# Side-chain swaps in an antibody Fv against a DjlA domain protein

The target is the co-chaperone DjlA N-terminal domain-containing protein from Sedimentibacter.

Target sequence: MHKEEKNNYLQAIMFIVSCDGVISGEEITALKNIAGHMGITMDKVNMLTEEVAEGKALKNILSRIKNRQTKLQLIYDLVSICHADGEYSEIERKSMERVTKLLKVEAEKLVEIEGIVNEHIEFNKKTKQVLEVSNEA

Starting Fv, numbered sequentially along each chain: VH: QVQLVQSGAEVKKPGASVKVSCKASGYTFALFPMHWVRQAPGQGLEWVGWINPALDLEFYAQKFRGRVTMTRDTSISTAYMELSRLRSDDTAVYYCAREKLRGLVVFMDYWGRGTLVTVSS VL: QAVLTQPPSVSGAPGQRVTISCTGSSSSGGDLVYVHWYQQLPGTAPKLLIYGNSNRASGVPDRFSGSKSGTSASLAITGLQAEDEADYYCQSVDKKRSAQVFGGGTQLTVL

Predicted complex (target, then binder):
């Protein structure tokens, strides 16, 4: 992924996590982890955040992301992050529909991705239950 | 300087509709969401909903769904709120307010002066 | 729906310190992560004072301060002046309902 695509990828995440008026600590942590895996410094994250805060247009952010696999990965990351605090709000769901359309990805793919994210969450819950160590006295 | 200039006071009968306008200047209107908040006489502030031009999306408080429509005209930097099937308890001052994001915090930084809508029979 | 509870009124003399509380009634879980404060002078629109719990808006004197602990937030005004006589609202988000929520408001009287 080109450097410019990495920047716009993070800015799409920043835009979506802020769209319902609350950015949770879990969403901030997820954003930082994604930035770290991309090799993007915290100084750069702060600068990219300010560009979004100053009103960088979402359409311009998303237009820089052209590769289909990158678009699908972004949608997956966005849906996953929206679940990070245990809530996938109605505004977040509607926002995901708009982002998917702006990326020119079919609506059916978003439904598939939402389904896979829900299955992943359920798998993790079951895994924790199976591996749970009781606090016996 | 950011300014939000709202349309003048309205007097309506029960069952009518009202459309309030909010003209923005001093910033790029299409890039920031706009909130609508009302205040009945002697009462507190109540959120009605918002419109987000970047997402081409509007969202309304559950209380107002089915009666409120929020629109915009970006060519004249103006947001609109239309409330239908008016009741006497819709009498209030209706404010528009610009949303701002700063440091991953979202808040309403500039407010219009309000539009008084009076509903009386 | 989340509810933000404020005292209906507070009062103080010029030069004194007053505080206005804002307490959330809903369970925890991010609904009150950030609290904002607005001043409404008589006959005027609300004006942003504090955003994100403790950040002063541009042009707001440093005698206004905000803080948050748990589900409770506080606006403090030191060196109270006659022009501080106004209504004060806290605001946060009900994330489950995707809705902005205001406190009931506090009327500050300067004696």

All structures and binding effects here are computed rather than measured, and may be mistaken.

## VH V106Y

Q: VH V106, in CDR-H3, rests against target S18 and G21. Does V106Y make the antibody bind better?

A: No, it is predicted to bind worse, so the starting design remains the reference, the best so far and the base for the next swap. The model cannot place this variant reliably, leaving no contacts to interpret. Tyrosine may be too bulky for the space valine occupies.

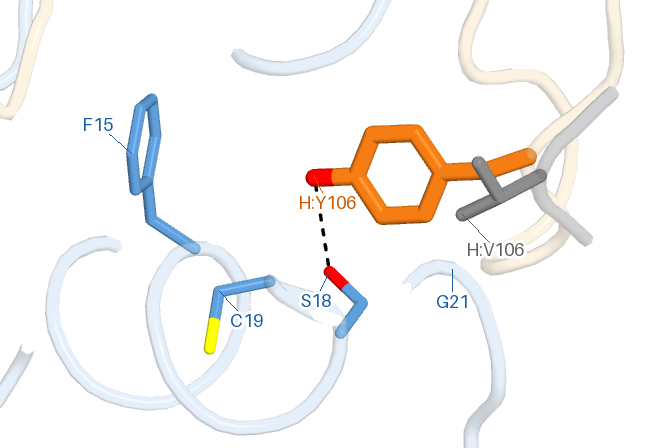
VH V106Y near target S18 and G21, with the old side chain gray, the new one orange and target residues blue. Only one of the repeated predictions is pictured each time, with dashes for its possible hydrogen bonds; the text follows the consensus of the predictions, so the two can differ.

## VH A54Q

Q: VH A54, in CDR-H2, touches target F15. How would you characterise the impact of A54Q on the bound state?

A: The modelled bound state is greatly stabilised, and this design becomes the reference. Glutamine keeps target F15, reaches A57 and hydrogen-bonds to the L58 backbone, while its own backbone bonds to target R98. The longer side chain probably spans a gap that alanine leaves open, bringing an amide to the target's loop.

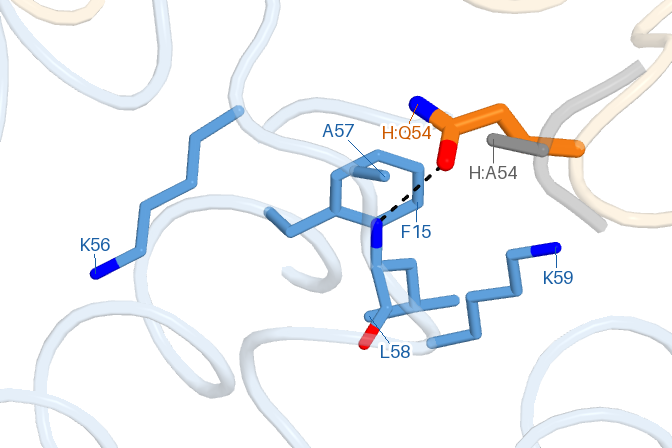
VH A54Q beside target F15, A57 and L58.

## VH L55V and VH V105Y

Q: VH L55, in CDR-H2, lies against target F15, S95 and R98, while VH V105, in CDR-H3, only grazes target I23. Do L55V and V105Y make a weaker binder?

A: Yes, a far weaker one in the prediction, and both swaps are dropped. VH V55 keeps target S95 and R98 but loses F15, and VH Y105 still hardly meets the target. Valine may be too short to reach the F15 ring, although the paired swaps prevent assigning blame.

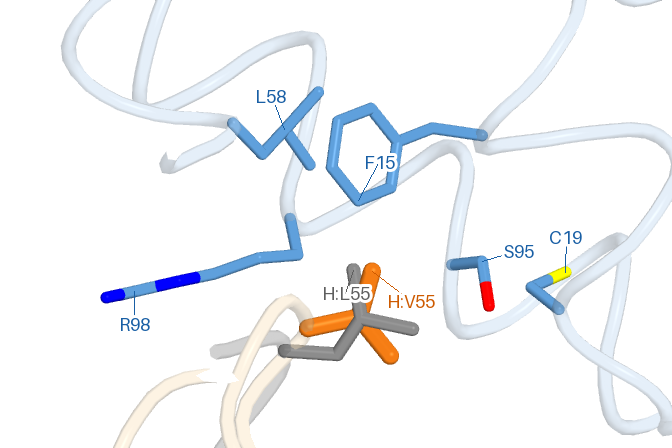
VH L55V among target F15, S95 and R98.

## VH L57Y and VH F59R

Q: In CDR-H2, VH L57 contacts target K94, and VH F59 covers target E90 and I91. What is the expected outcome of L57Y with F59R?

A: Binding is likely to be severely impaired relative to the reference, which stays. No dependable bound arrangement emerges, so contacts cannot explain the result. Both swaps add polarity where hydrophobic side chains met a target helix, which may be the cost.

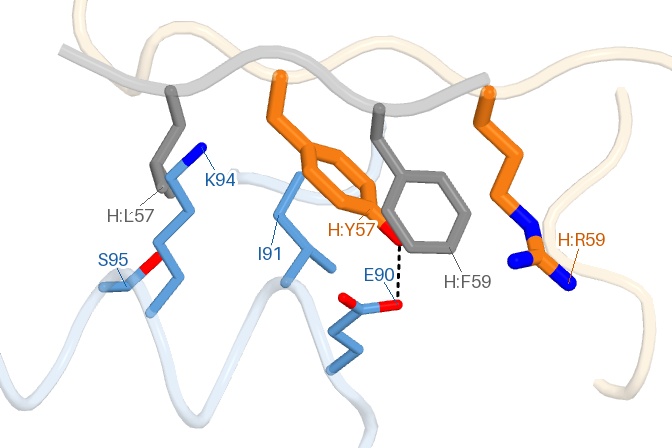
VH L57Y and F59R facing target E90, I91 and K94.

## VL Q100R

Q: VL Q100, in CDR-L3, just brushes target D20 and G21. How should Q100R rank against the reference?

A: Above it in predicted binding, so the swap is carried forward. Arginine hydrogen-bonds to the backbone of target D20, and nearby VL K95 and K96 gain contacts with target D85 and E87, respectively. A positive charge plausibly suits this acidic part of the target.

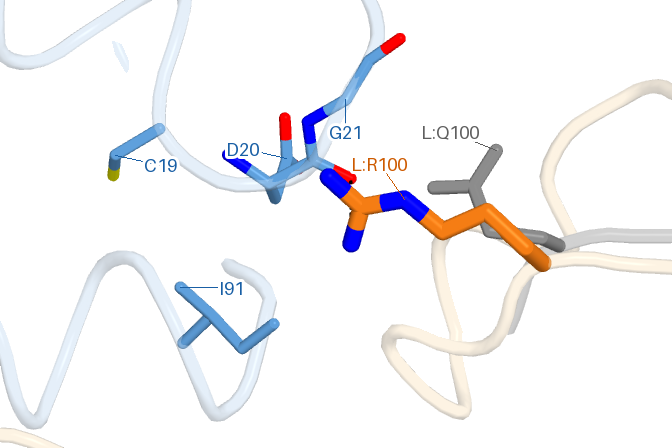
VL Q100R next to target D20 and G21.

## VL V93I and VL S98R

Q: In CDR-L3, VL V93 touches target G21 and V22, while VL S98 touches target I91 and hydrogen-bonds to the E90 and I91 backbone. Do V93I and S98R improve binding?

A: No, computed binding is worse, and the reference stands. Isoleucine keeps valine's partners. Arginine forms salt bridges with target D20 and E92 but gives up serine's backbone bonds, and VL V33 loses target V22. The new ion pairs may not repay those losses, though neither swap is tested alone.

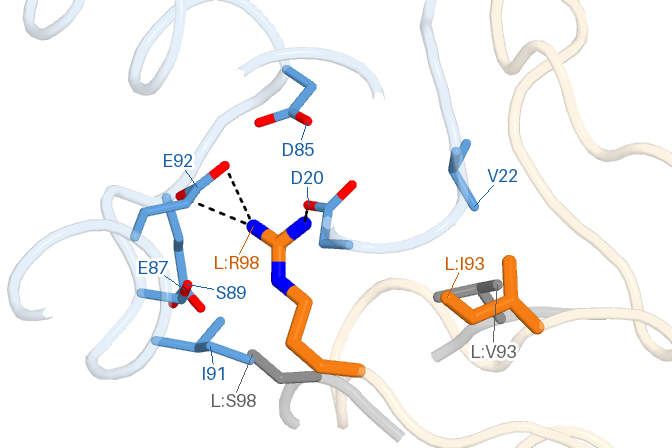
VL V93I and S98R near target D20, V22, I91 and E92.

## VH D56N

Q: VH D56, in CDR-H2, makes only glancing contact with target R98. How does D56N affect the bound state?

A: The predicted bound state is essentially unaltered in stability, and the swap is not kept. VH N56 hydrogen-bonds to target R98 through its own backbone. Such a bond needs no particular side chain, which may be why the swap matters little.

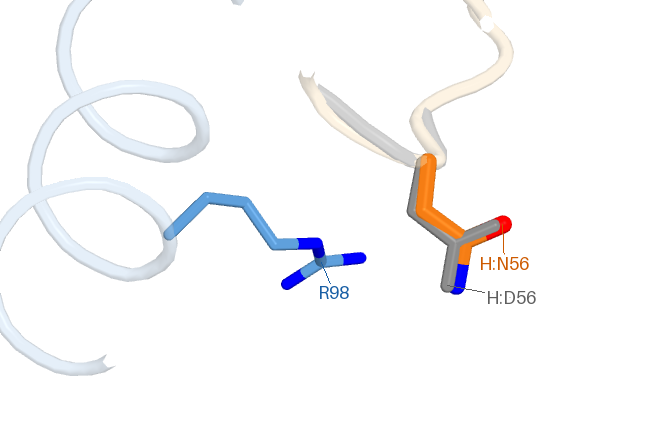
VH D56N beside target R98.

## VH K100L and VL R100Q

Q: VH K100, in CDR-H3, forms a salt bridge with target E54 and bonds to the A53 backbone. VL R100 bonds to the backbone of target D20. Do VH K100L and VL R100Q weaken binding?

A: Yes, binding is predicted to weaken, so both basic residues stay. The salt bridge and both hydrogen bonds vanish, and the replacements scarcely reach the target. Undoing the favorable VL swap probably explains at least part of the decline, while the share due to VH K100L is unknown.

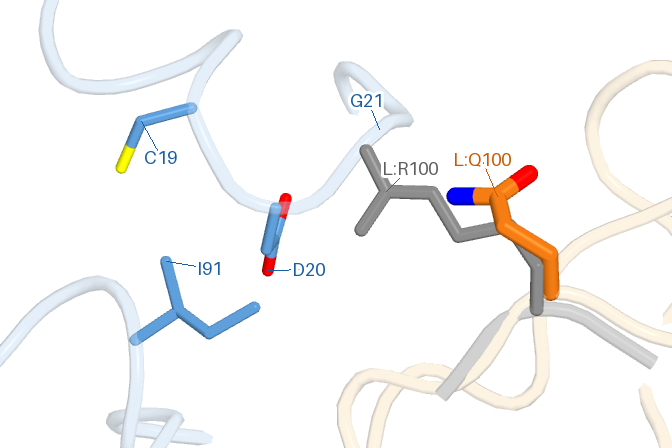
VL R100Q near target D20 and G21.

## VH L104Y and VH V105H

Q: In CDR-H3, VH L104 nestles among target M14, I23, I28 and T49, while VH V105 has no lasting target contact. What outcome is expected from L104Y with V105H?

A: Binding is likely improved in the model, and both swaps join the reference. Tyrosine keeps target M14, I28 and T49, loses I23 and adds a hydrogen bond to N46. Histidine finds no consistent partner. An aromatic ring may fill this largely hydrophobic patch better, but a contribution from histidine cannot be excluded.

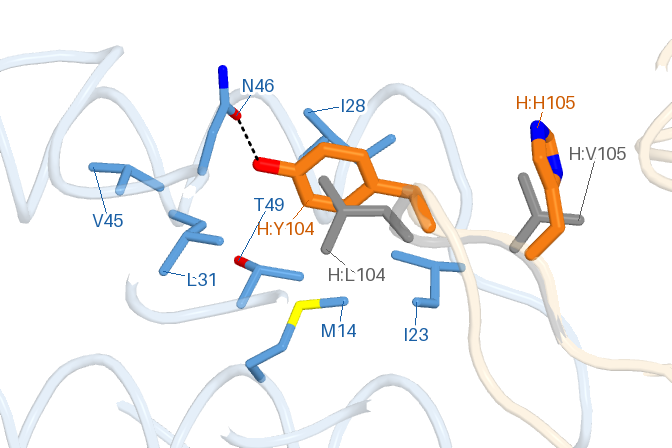
VH L104Y and V105H with target M14, I28, N46 and T49.

## VH L57E

Q: VH L57 leans on target K94. Where should L57E rank against the reference?

A: Far below it in predicted binding, so leucine stays. Glutamate still touches target K94 and hydrogen-bonds to S95, but forms no salt bridge. The backbone bonds from VH L55 and D56 to target R98 disappear. The charge is probably costly to strip of water, and its new bonds may pull CDR-H2 out of position.

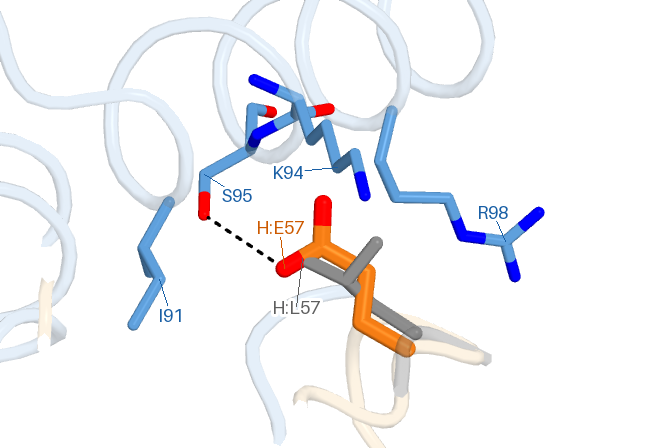
VH L57E beside target K94, S95 and R98.

## VH Q54Y

Q: VH Q54 contacts target F15, A57 and L58 and hydrogen-bonds to the L58 backbone. Does Q54Y make the antibody bind better?

A: No, it is expected to bind far worse, and glutamine is retained. Tyrosine touches target F15 and L58 but loses A57 and the hydrogen bond, while VH L55 loses target F15. The ring apparently cannot replace the amide and may crowd its neighbor.

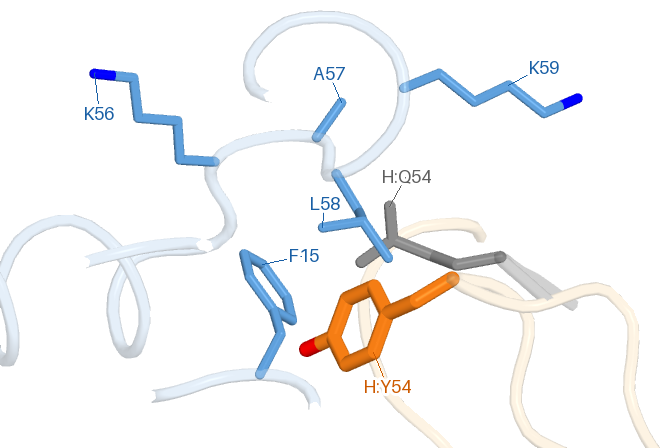
VH Q54Y against target F15, A57 and L58.

## VH Y104F and VL Y34D

Q: VH Y104 contacts target M14, I28 and T49 and bonds to N46. VL Y34, in CDR-L1, skims target V22, I23 and I28. What do Y104F and Y34D do to the bound state?

A: Its computed stability is about the same, and the reference is unchanged. Phenylalanine keeps target M14 and I28, trading N46 and T49 for I23 and L31. VL D34 remains peripheral. The hydroxyl of VH Y104 therefore looks dispensable, unless the two swaps offset each other.

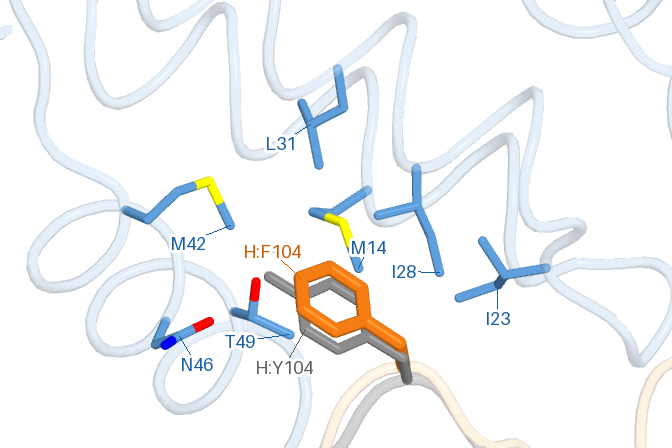
VH Y104F among target M14, I23, I28, L31 and N46.

## VL R100K

Q: VL R100 hydrogen-bonds to the backbone of target D20. Does R100K make a weaker binder?

A: No, predicted binding is roughly unchanged, and arginine stays. Lysine loses the hydrogen bond and only lightly touches target D20 and G21. This suggests that the shared positive charge matters more than that particular bond.

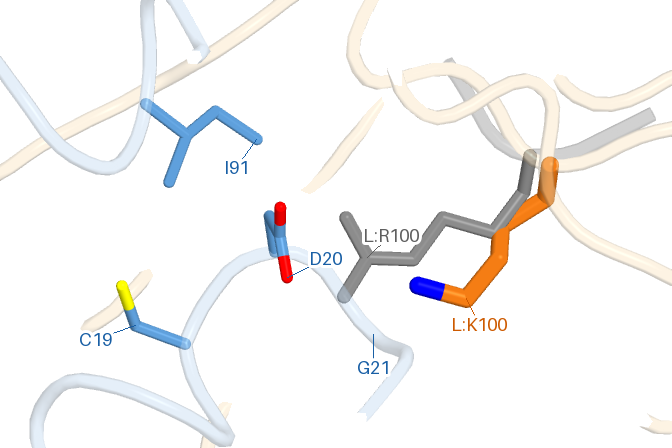
VL R100K next to target D20 and G21.

## VH L55Q and VH L57Y

Q: VH L55 contacts target F15, L58, S95 and R98, with its backbone bonded to R98, and VH L57 touches target K94. What is the expected outcome of L55Q with L57Y?

A: Binding is predicted to be greatly impaired relative to the reference, and neither swap is kept. Glutamine bonds to target S95 but loses L58 and R98. Tyrosine touches target I91 and K94 and bonds to E90, which loses its salt bridge with VH R65. The new hydrogen bonds seem a poor exchange for the fit of the leucines, although the two effects cannot be separated.

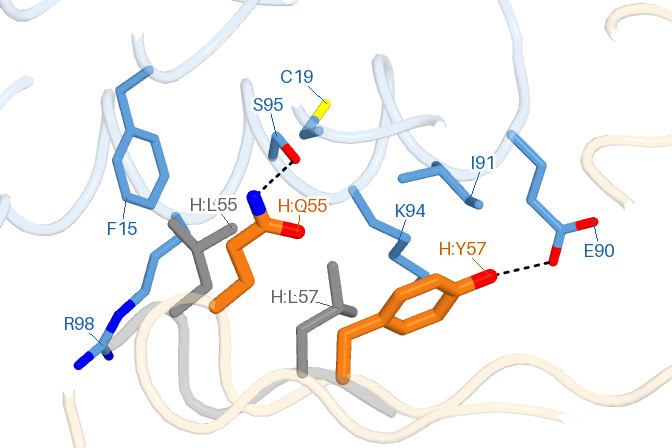
VH L55Q and L57Y with target F15, E90, K94, S95 and R98.

## The resulting design

The best design carries VH A54Q, L104Y and V105H with VL Q100R, and is predicted to bind far better than the start.

Its sequence: VH: QVQLVQSGAEVKKPGASVKVSCKASGYTFALFPMHWVRQAPGQGLEWVGWINPQLDLEFYAQKFRGRVTMTRDTSISTAYMELSRLRSDDTAVYYCAREKLRGYHVFMDYWGRGTLVTVSS VL: QAVLTQPPSVSGAPGQRVTISCTGSSSSGGDLVYVHWYQQLPGTAPKLLIYGNSNRASGVPDRFSGSKSGTSASLAITGLQAEDEADYYCQSVDKKRSARVFGGGTQLTVL

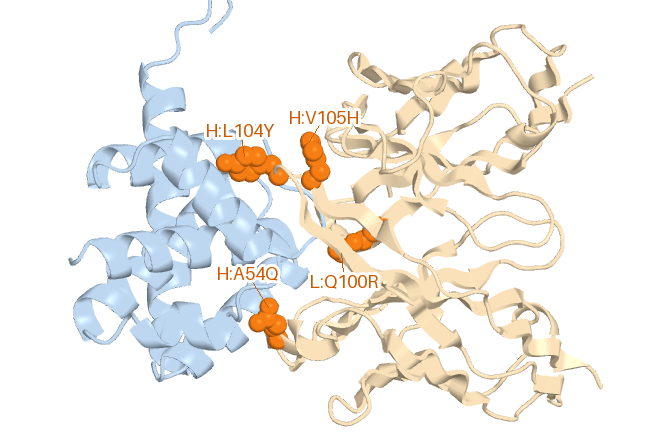
The whole final complex, with the target pale blue, the binder pale orange and side chains that differ from the start as orange spheres.

## What this target wants from a binder

In CDR-H2, the predictions favor glutamine at VH 54, reaching the backbone of target L58, and leucines at VH 55 and 57 against target F15 and the helix bearing K94 and R98. In CDR-H3, they favor a compact valine at VH 106 and apparently an aromatic ring at VH 104, against target M14 and I28. VH F59 and K100 also look worth keeping, though they, like VH 55 and 104, are changed only in paired swaps.

In CDR-L3, the models favor arginine or lysine at VL 100 near target D20. VL K95, never swapped, pairs with the surrounding acidic residues, and VL S98 bonds to the target's backbone.

The predictions argue against tyrosine at VH 54 or 106, glutamate at VH 57, and combinations that shorten the CDR-H2 leucines or make them polar. Extra hydrogen bonds and salt bridges are not favored when they displace contacts that already fit.